# Reshaping a helical minibinder against an Allobaculum hydrolase

The target is an isochorismatase family cysteine hydrolase from Allobaculum, possibly one domain of the protein: MSDCLVIIDVQKGFLSPATEDVPSNLKTLLSRRHFDHFVATQFINTPDSPYVSRMGWTGLMENTPSTQVDPFVAQVSERIIQKKIYSCFTDEFREFLAQNSIDRLYFVGIDTDCCVLKSCTDAFESDIPFEVLLNYCASNGGSRGHEAAITVMKRTIGASQMNTAF

The starting binder is an 80-residue minibinder: GSEELKRQIAERERERDALLAQWRKVRAAYLKTLYLTEEAGGSPEYDRIADKLFAELGVFNVKIAEKYKQIKELREELNS

Modelled complex:
């Protein structure tokens, strides 16, 4: 039995005034709480993605500095898992969980209302014990996006998976 | 042949795991130093120690990434 901190998409292109405190907040979290494993995810957009073709959004484009994972997060994470989707539940991530006998997840990162929401919903549907550490999540939609995510999470994953105590 | 590639993969995996074991010790020391800095309300001495440990994590991370790359390439060759 071991746990894993899953650090969602803390990347240069996602760091803005609304989210810029996440790396320093994570330093504080890690100075106070032990986790057995640390994994970071790295979102990579591509020219042929639905984000480009359907939404006209070109952020986090492959082969640009915007995709760089925050240096602190990168250095403390034993694995960086690239993904082209909102969810962290790629085949690579599932293999990592199995290989390390990980049976409990803690979600932090960016954006509360996008990649974090999708990832914790997938954990719920995969019947994997987890918590979202909401004080260590932020949204580029600001407080409005963050609070909207909280509203949706109460319905989709339940309040008992939503941690506000750290 | 196939058996030789399997032996090479196993050797790279042992090398990676040895590097990870060393990396985990450095990370534990780094995280403990962050804890001590926070407990002290800040510390220039602990900041210097943390900077050194953080740089050491970077050296191990480069070596570990190279082992993962080598394993991936060998597995692709095995499956070709």
């Amino acid at each position: 039995m071991s746990d894993c901190l899953v650090i969602i998409d803390v990347q240069k292109g996602f760091l803005s005034p609304a989210t810029e405190d996440v790396p320093s907040n994570l330093k504080t979290l890690l100075s106070r709480r032990h986790f057995d494993h640390f994994v970071a995810t790295q979102f990579i957009n591509t020219p042929d993605s639905p984000y480009v073709s359907r939404m006209g959004w070109t952020g986090l484009m492959e082969n640009t500095p915007s995709t760089q994972v925050d240096p602190f997060v990168a250095q403390v994470s034993e694995r960086i898992i690239q993904k082209k989707i909102y969810s962290c539940f790629t085949d690579e991530f599932r293999e990592f969980l199995a290989q390390n006998s990980i049976d409990r997840l803690y979600f932090v990162g960016i954006d509360t209302d996008c990649c974090v929401l999708k990832s914790c919903t997938d954990a719920f549907e995969s019947d994997i014990p987890f918590e979202v550490l909401l004080n260590y999540c932020a949204s580029n939609g600001g407080s409005r996006g963050h609070e909207a995510a909280i509203t949706v999470m109460k319905r989709t994953i339940g309040a008992s998976q939503m941690n506000t105590a750290f | 042949g196939s058996e030789e590639l399997k032996r090479q993969i196993a050797e790279r995996e042992r090398e990676r795991d040895a590097l990870l074991a060393q990396w985990r010790k450095v990370r534990a020391a780094y995280l403990k130093t962050l804890y001590l800095t926070e407990e002290a309300g800040g510390s220039p001495e602990y900041d210097r120690i943390a900077d050194k440990l953080f740089a050491e994590l970077g050296v191990f991370n480069v070596k570990i990434a190279e082992k993962y790359k080598q394993i991936k390439e060998l597995r692709e060759e095995l499956n070709s």

The site combines a nonpolar patch, formed by target Leu30, Phe38, Phe72 and Val76, with a polar rim that includes Lys27, Ser31, Arg32 and the stretch from Gln75 to Arg79. The binder's first helix lies across the patch, while its second meets target Phe72, Gln75 and Arg79.

Nothing here is measured: the structures are computed, and each outcome reflects how a prediction rates the interface. Every trial modifies the best design so far, called the reference, and is compared with it.

## Leu31Phe

Binder Leu31, in the first helix, rests on target Leu30 and Phe38. What happens if it becomes a larger, aromatic phenylalanine?

Predicted binding is essentially unchanged, and the starting design remains the reference. The ring reaches target Phe72 and Val76 as well, but touching more of the patch brings no evident gain.

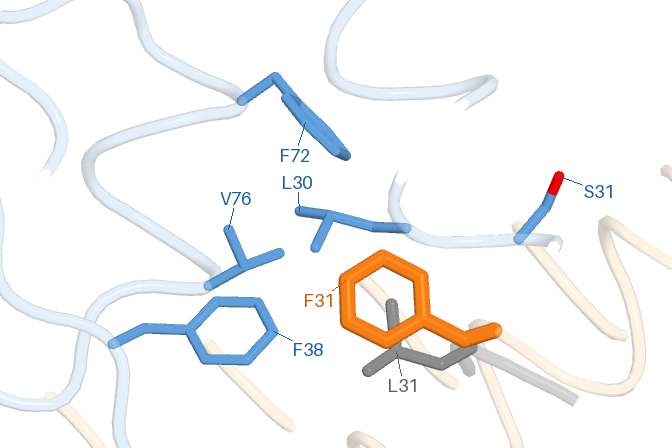
Leu31Phe beside target Leu30, Phe38, Phe72 and Val76, with the old side chain gray, the new one orange and target residues blue. Here and below, any dashes link polar atoms that lie close in one sampled model; the text follows the consensus of the predictions, so the two can differ.

## Leu31Phe and Phe54Tyr

Binder Phe54, in the second helix, packs against target Phe72 and Gln75 and makes a backbone hydrogen bond with Gln75. What if it gains a hydroxyl while Leu31 again becomes phenylalanine?

The modelled interface improves, and both substitutions enter the reference. Phe31 spans the patch and adds target Ser31, while Tyr54 keeps the Gln75 contacts but eases off Phe72. Comparison with the previous trial points to the tyrosine, at least alongside Phe31. Its hydroxyl may suit the polar rim, though no new hydrogen bond explains the gain.

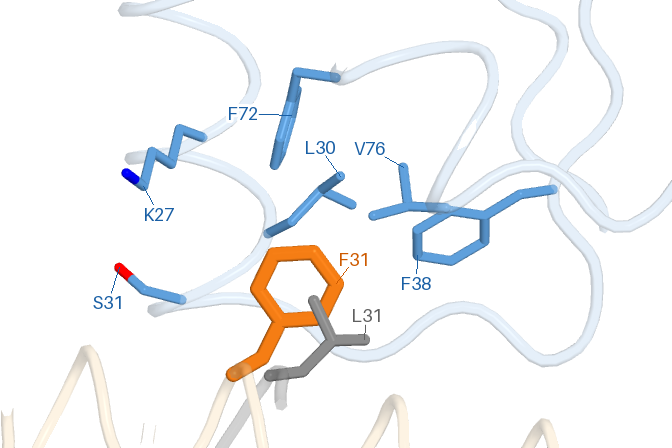
Leu31Phe with target Leu30, Ser31, Phe38, Phe72 and Val76.

## Arg27Gly and Tyr35Phe

Binder Arg27 lies against target Phe38 and Val76 and hydrogen-bonds to the Val76 backbone, while nearby Tyr35 grazes target Ser31. What follows from removing the arginine side chain and the tyrosine hydroxyl?

The design is predicted to bind much more weakly and is dropped. Phe35 settles against Ser31, but Gly27 has no lasting contact. Lost packing and glycine's tendency to loosen helices are plausible causes, although the two changes cannot be separated.

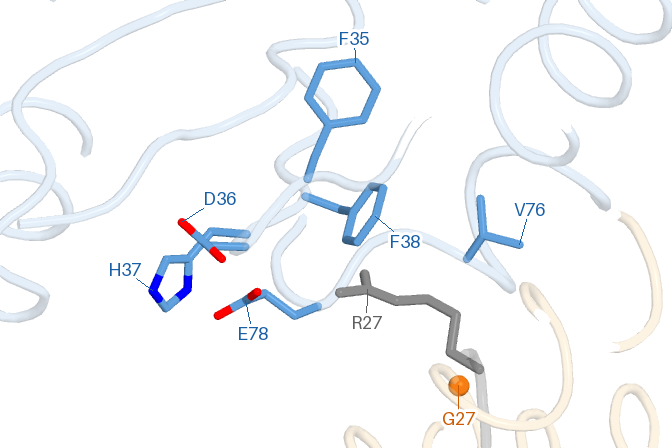
Arg27Gly near target Phe35, Asp36, Phe38, Val76 and Glu78.

## Arg27Met and Tyr68Trp

Methionine offers a long chain like that of Arg27, without the charge, and tryptophan enlarges binder Tyr68, which leans on target Arg79 from the second helix. How does this pair fare?

The modelled interface deteriorates, so the reference stands. Met27 still covers Phe38 and Val76, and Trp68 still meets Arg79. However, the hydrogen bond from position 27 disappears, and binder Phe31 leaves Phe72 and Val76. Arginine's polar tip may matter, or the larger ring may shift the fit.

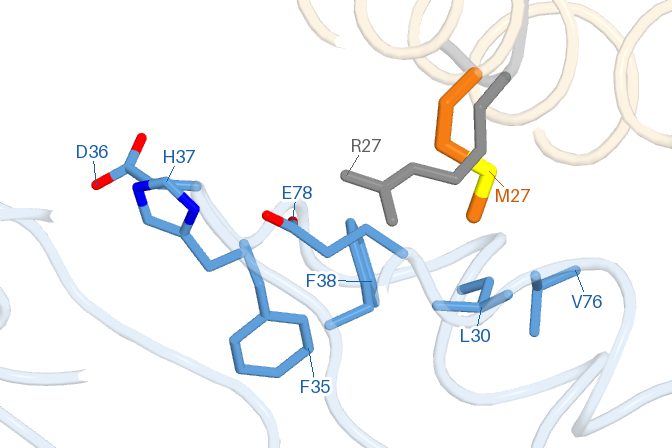
Arg27Met among target Leu30, Asp36, Phe38, Val76 and Glu78.

## Ala28Asp

Binder Ala28, in the first helix, has no consistent contact with the target. What does a short acidic side chain do here?

This design is predicted to bind more tightly and becomes the reference. Asp28 just brushes target His34, while binder Arg27 gives up its contacts with Val76. A carboxylate could suit the histidine or help reorient the arginine, but so faint a contact leaves the cause uncertain.

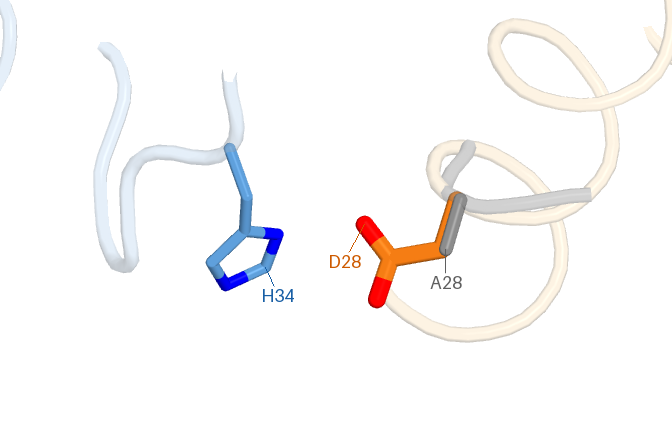
Ala28Asp beside target His34.

## Trp23Thr and Tyr30Leu

In the first helix, binder Trp23 covers target Val76, Ser77 and Glu78, and Tyr30 lightly touches Lys27, Phe72 and Val76. What happens when both rings give way to smaller side chains?

Predicted binding becomes far weaker, and neither substitution is kept. Thr23 and Leu30 both lack steady contacts, and binder Arg24 loses a salt bridge to target Glu78. Since the tryptophan was more engaged, its removal is the likelier cause.

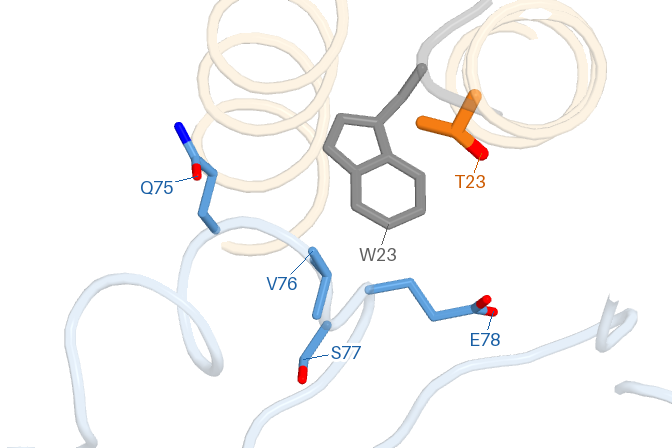
Trp23Thr facing target Gln75, Val76, Ser77 and Glu78.

## Leu34Asp and Tyr68His

Binder Leu34, in the first helix, packs against target Lys27, and Tyr68 against Arg79. How do an aspartate facing the lysine and a histidine facing the arginine compare?

The modelled interface deteriorates sharply, leaving the reference in place. Asp34 only skims Lys27 and Ser31, forming no salt bridge, and His68 scarcely reaches Glu78 and Arg79. Lysine and arginine have long hydrocarbon stems, which the original residues probably cover better.

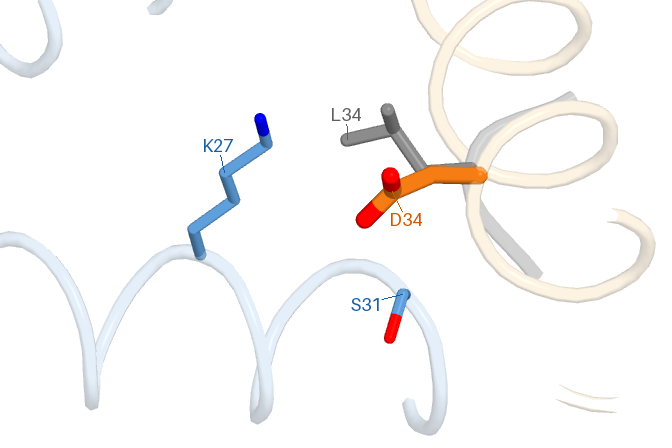
Leu34Asp with target Lys27 and Ser31.

## Trp23Gln and Tyr54His

Binder Trp23 lies over target Val76 through Glu78, and Tyr54 engages Gln75. What if glutamine and histidine, both smaller and more polar, take their places?

The pair is predicted to bind far more weakly and is discarded. The binder cannot be placed reliably, so there are no new contacts to interpret. As with threonine, losing the ring at position 23 is a reasonable suspect, but His54 may share responsibility.

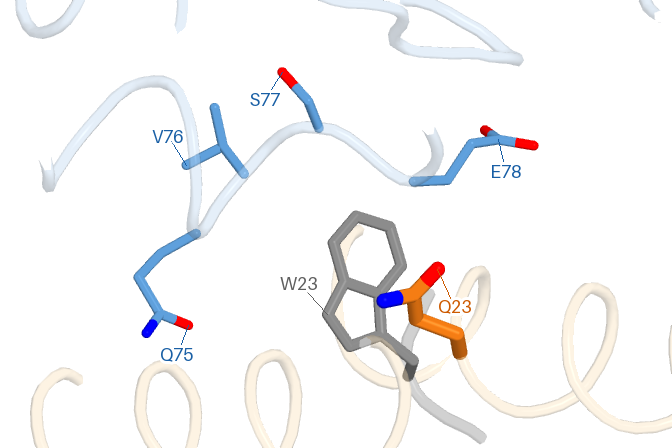
Trp23Gln near target Gln75, Val76, Ser77 and Glu78.

## Leu57Tyr

Binder Leu57, in the second helix, sits against target Gln75. What does a tyrosine make of that spot?

Computed binding weakens greatly, and leucine stays. No dependable arrangement of the complex emerges. This substitution acts alone, and a bulky, rigid ring may crowd Gln75 or disturb the packing between the binder's helices.

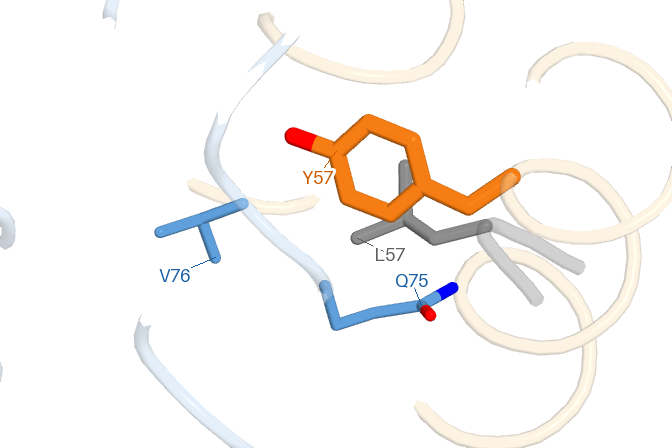
Leu57Tyr beside target Gln75 and Val76.

## Phe31Thr and Tyr68Phe

Binder Phe31 touches target Leu30, Ser31, Phe38, Phe72 and Val76, while Tyr68 meets Arg79. What comes of threonine at the first position and phenylalanine at the second?

The modelled interface deteriorates substantially, and the reference holds. Phe68 preserves the Arg79 packing, but Thr31 reaches only Leu30. Uncovering the nonpolar patch probably costs more than new contacts with target Ser31 repay, though the missing hydroxyl at 68 could also count.

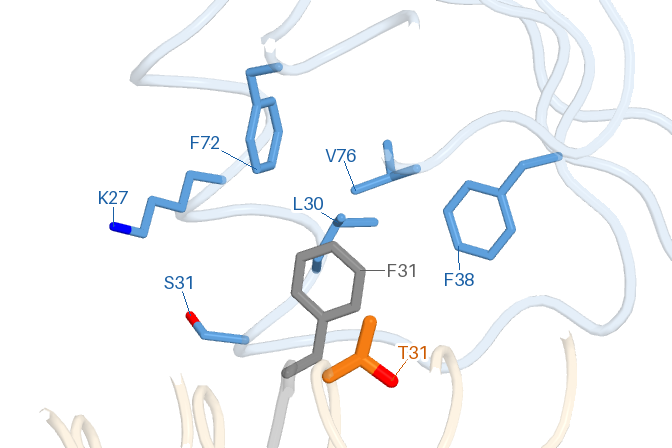
Phe31Thr over target Leu30, Ser31, Phe38, Phe72 and Val76.

## Arg27His and Tyr68Phe

Binder Arg27 now packs on target Phe38 and hydrogen-bonds to the Asp36 backbone, and Tyr68 still rests on Arg79. What if histidine replaces the arginine as the tyrosine loses its hydroxyl?

Much weaker binding is predicted, with no trustworthy placement, and the pair is set aside. Histidine may be too short to reach the target backbone. Yet every replacement of Arg27 has come with a second substitution, so its importance remains an inference.

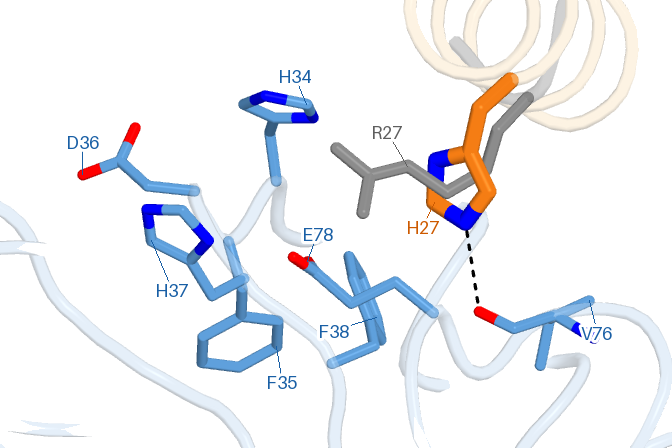
Arg27His near target His34, Phe35, Asp36, His37 and Phe38.

## Asp28Glu and Tyr54Phe

Binder Asp28 brushes target His34, and Tyr54 holds Gln75. What results from lengthening the acid and restoring phenylalanine at 54?

The design is predicted to bind much more weakly and is not retained. Glu28 still grazes His34, Phe54 keeps Gln75 and adds Phe72, and binder Arg27 regains its hydrogen bond to Val76. These modest shifts do not explain so large a decline, although its direction agrees with the earlier preference for Tyr54.

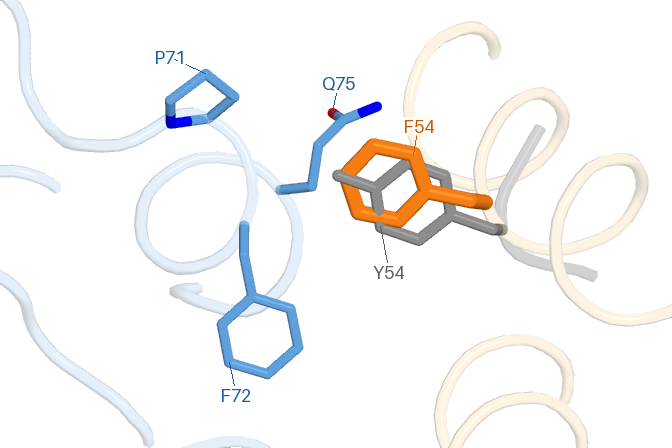
Tyr54Phe with target Pro71, Phe72 and Gln75.

## Leu34Met

Binder Leu34 lies against target Lys27. How does the longer, unbranched methionine serve there?

The modelled interface deteriorates, so leucine remains. Met34 touches both Lys27 and Ser31, and binder Tyr35 and Glu38 also engage that serine, while Phe31 loses it. Leucine's compact shape may seat the helix better, but the contacts alone give no clear answer.

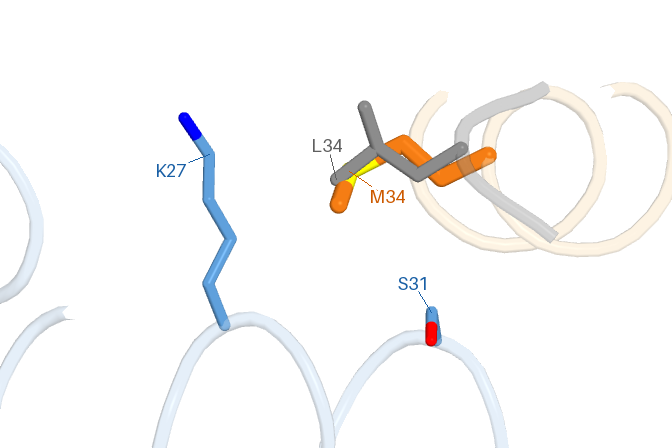
Leu34Met beside target Lys27 and Ser31.

## Phe31Thr and Leu57Met

Binder Phe31 spans the nonpolar patch, and Leu57 adjoins target Gln75. What happens with threonine and methionine in their respective places?

Predicted binding is weaker, and the reference is unchanged. Thr31 again reaches only target Leu30, the probable source of the loss. Met57 keeps the Gln75 contact, suggesting that a flexible chain fits there more readily than tyrosine.

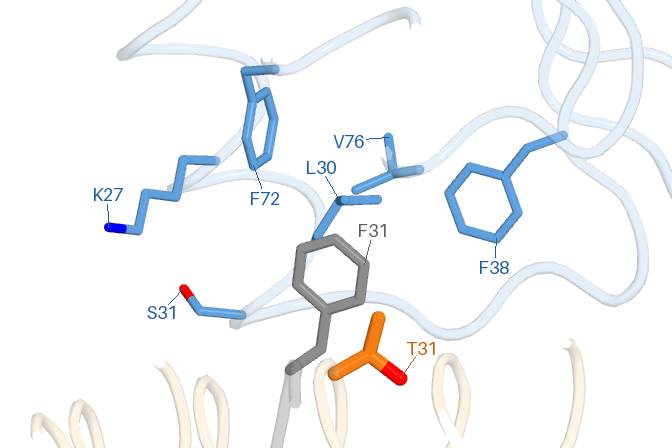
Phe31Thr facing target Leu30, Phe38, Phe72 and Val76.

## Asp17Asn and Trp23Phe

Binder Asp17, in the first helix, makes no steady target contact, whereas Trp23 covers Val76, Ser77 and Glu78. What follows from neutralizing the acid and shrinking the ring?

The design is predicted to bind more tightly, and both substitutions join the reference. Asn17 stays out of contact, and Phe23 covers the same stretch as tryptophan. Binder Arg24, Arg27 and Asp28 gain hydrogen bonds to target His37, the Phe35 backbone and His34, respectively, while Asn61 loses one to Gln75. The smaller ring may let the helix settle toward these partners, but neither substitution is tested alone.

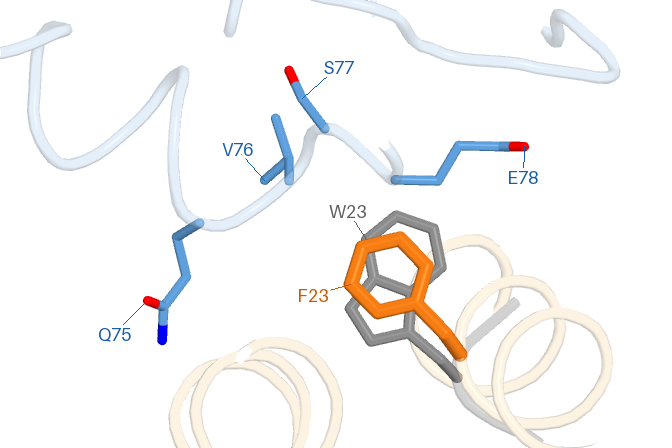
Trp23Phe against target Gln75, Val76, Ser77 and Glu78.

## What this target wants from a binder

The best design carries Asp17Asn, Trp23Phe, Ala28Asp, Leu31Phe and Phe54Tyr. Its interface is modelled with confidence, and it is predicted to bind far more tightly than the starting design.

Its sequence is: GSEELKRQIAERERERNALLAQFRKVRDAYFKTLYLTEEAGGSPEYDRIADKLYAELGVFNVKIAEKYKQIKELREELNS

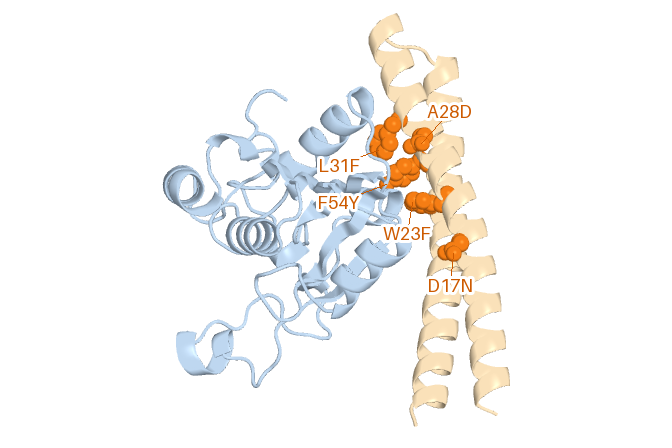
The final complex, with the target pale blue, the binder pale orange and side chains that differ from the start shown as orange spheres.

The predictions favor an aromatic ring at binder position 23, over target Val76 through Glu78, and a large nonpolar side chain at 31, over the patch around Phe38. Beside them, they favor a polar network: Arg24 and Arg27 form salt bridges with target Glu78, Arg27 also reaches the backbone of Phe35 and Asp36, and Asp28 pairs with His34.

Around the rim, the favored binder has leucine at 34 against target Lys27, tyrosine at 54 and leucine at 57 against Gln75, and tyrosine at 68 against Arg79. Its Glu38 retains a salt bridge to target Arg32.

The predictions most directly discourage tyrosine at 57 and methionine at 34. Paired substitutions also argue against small polar residues at 23, 31 or 34, and against giving up Arg27 or Tyr68. Extra contacts alone do not reliably improve the modelled interface.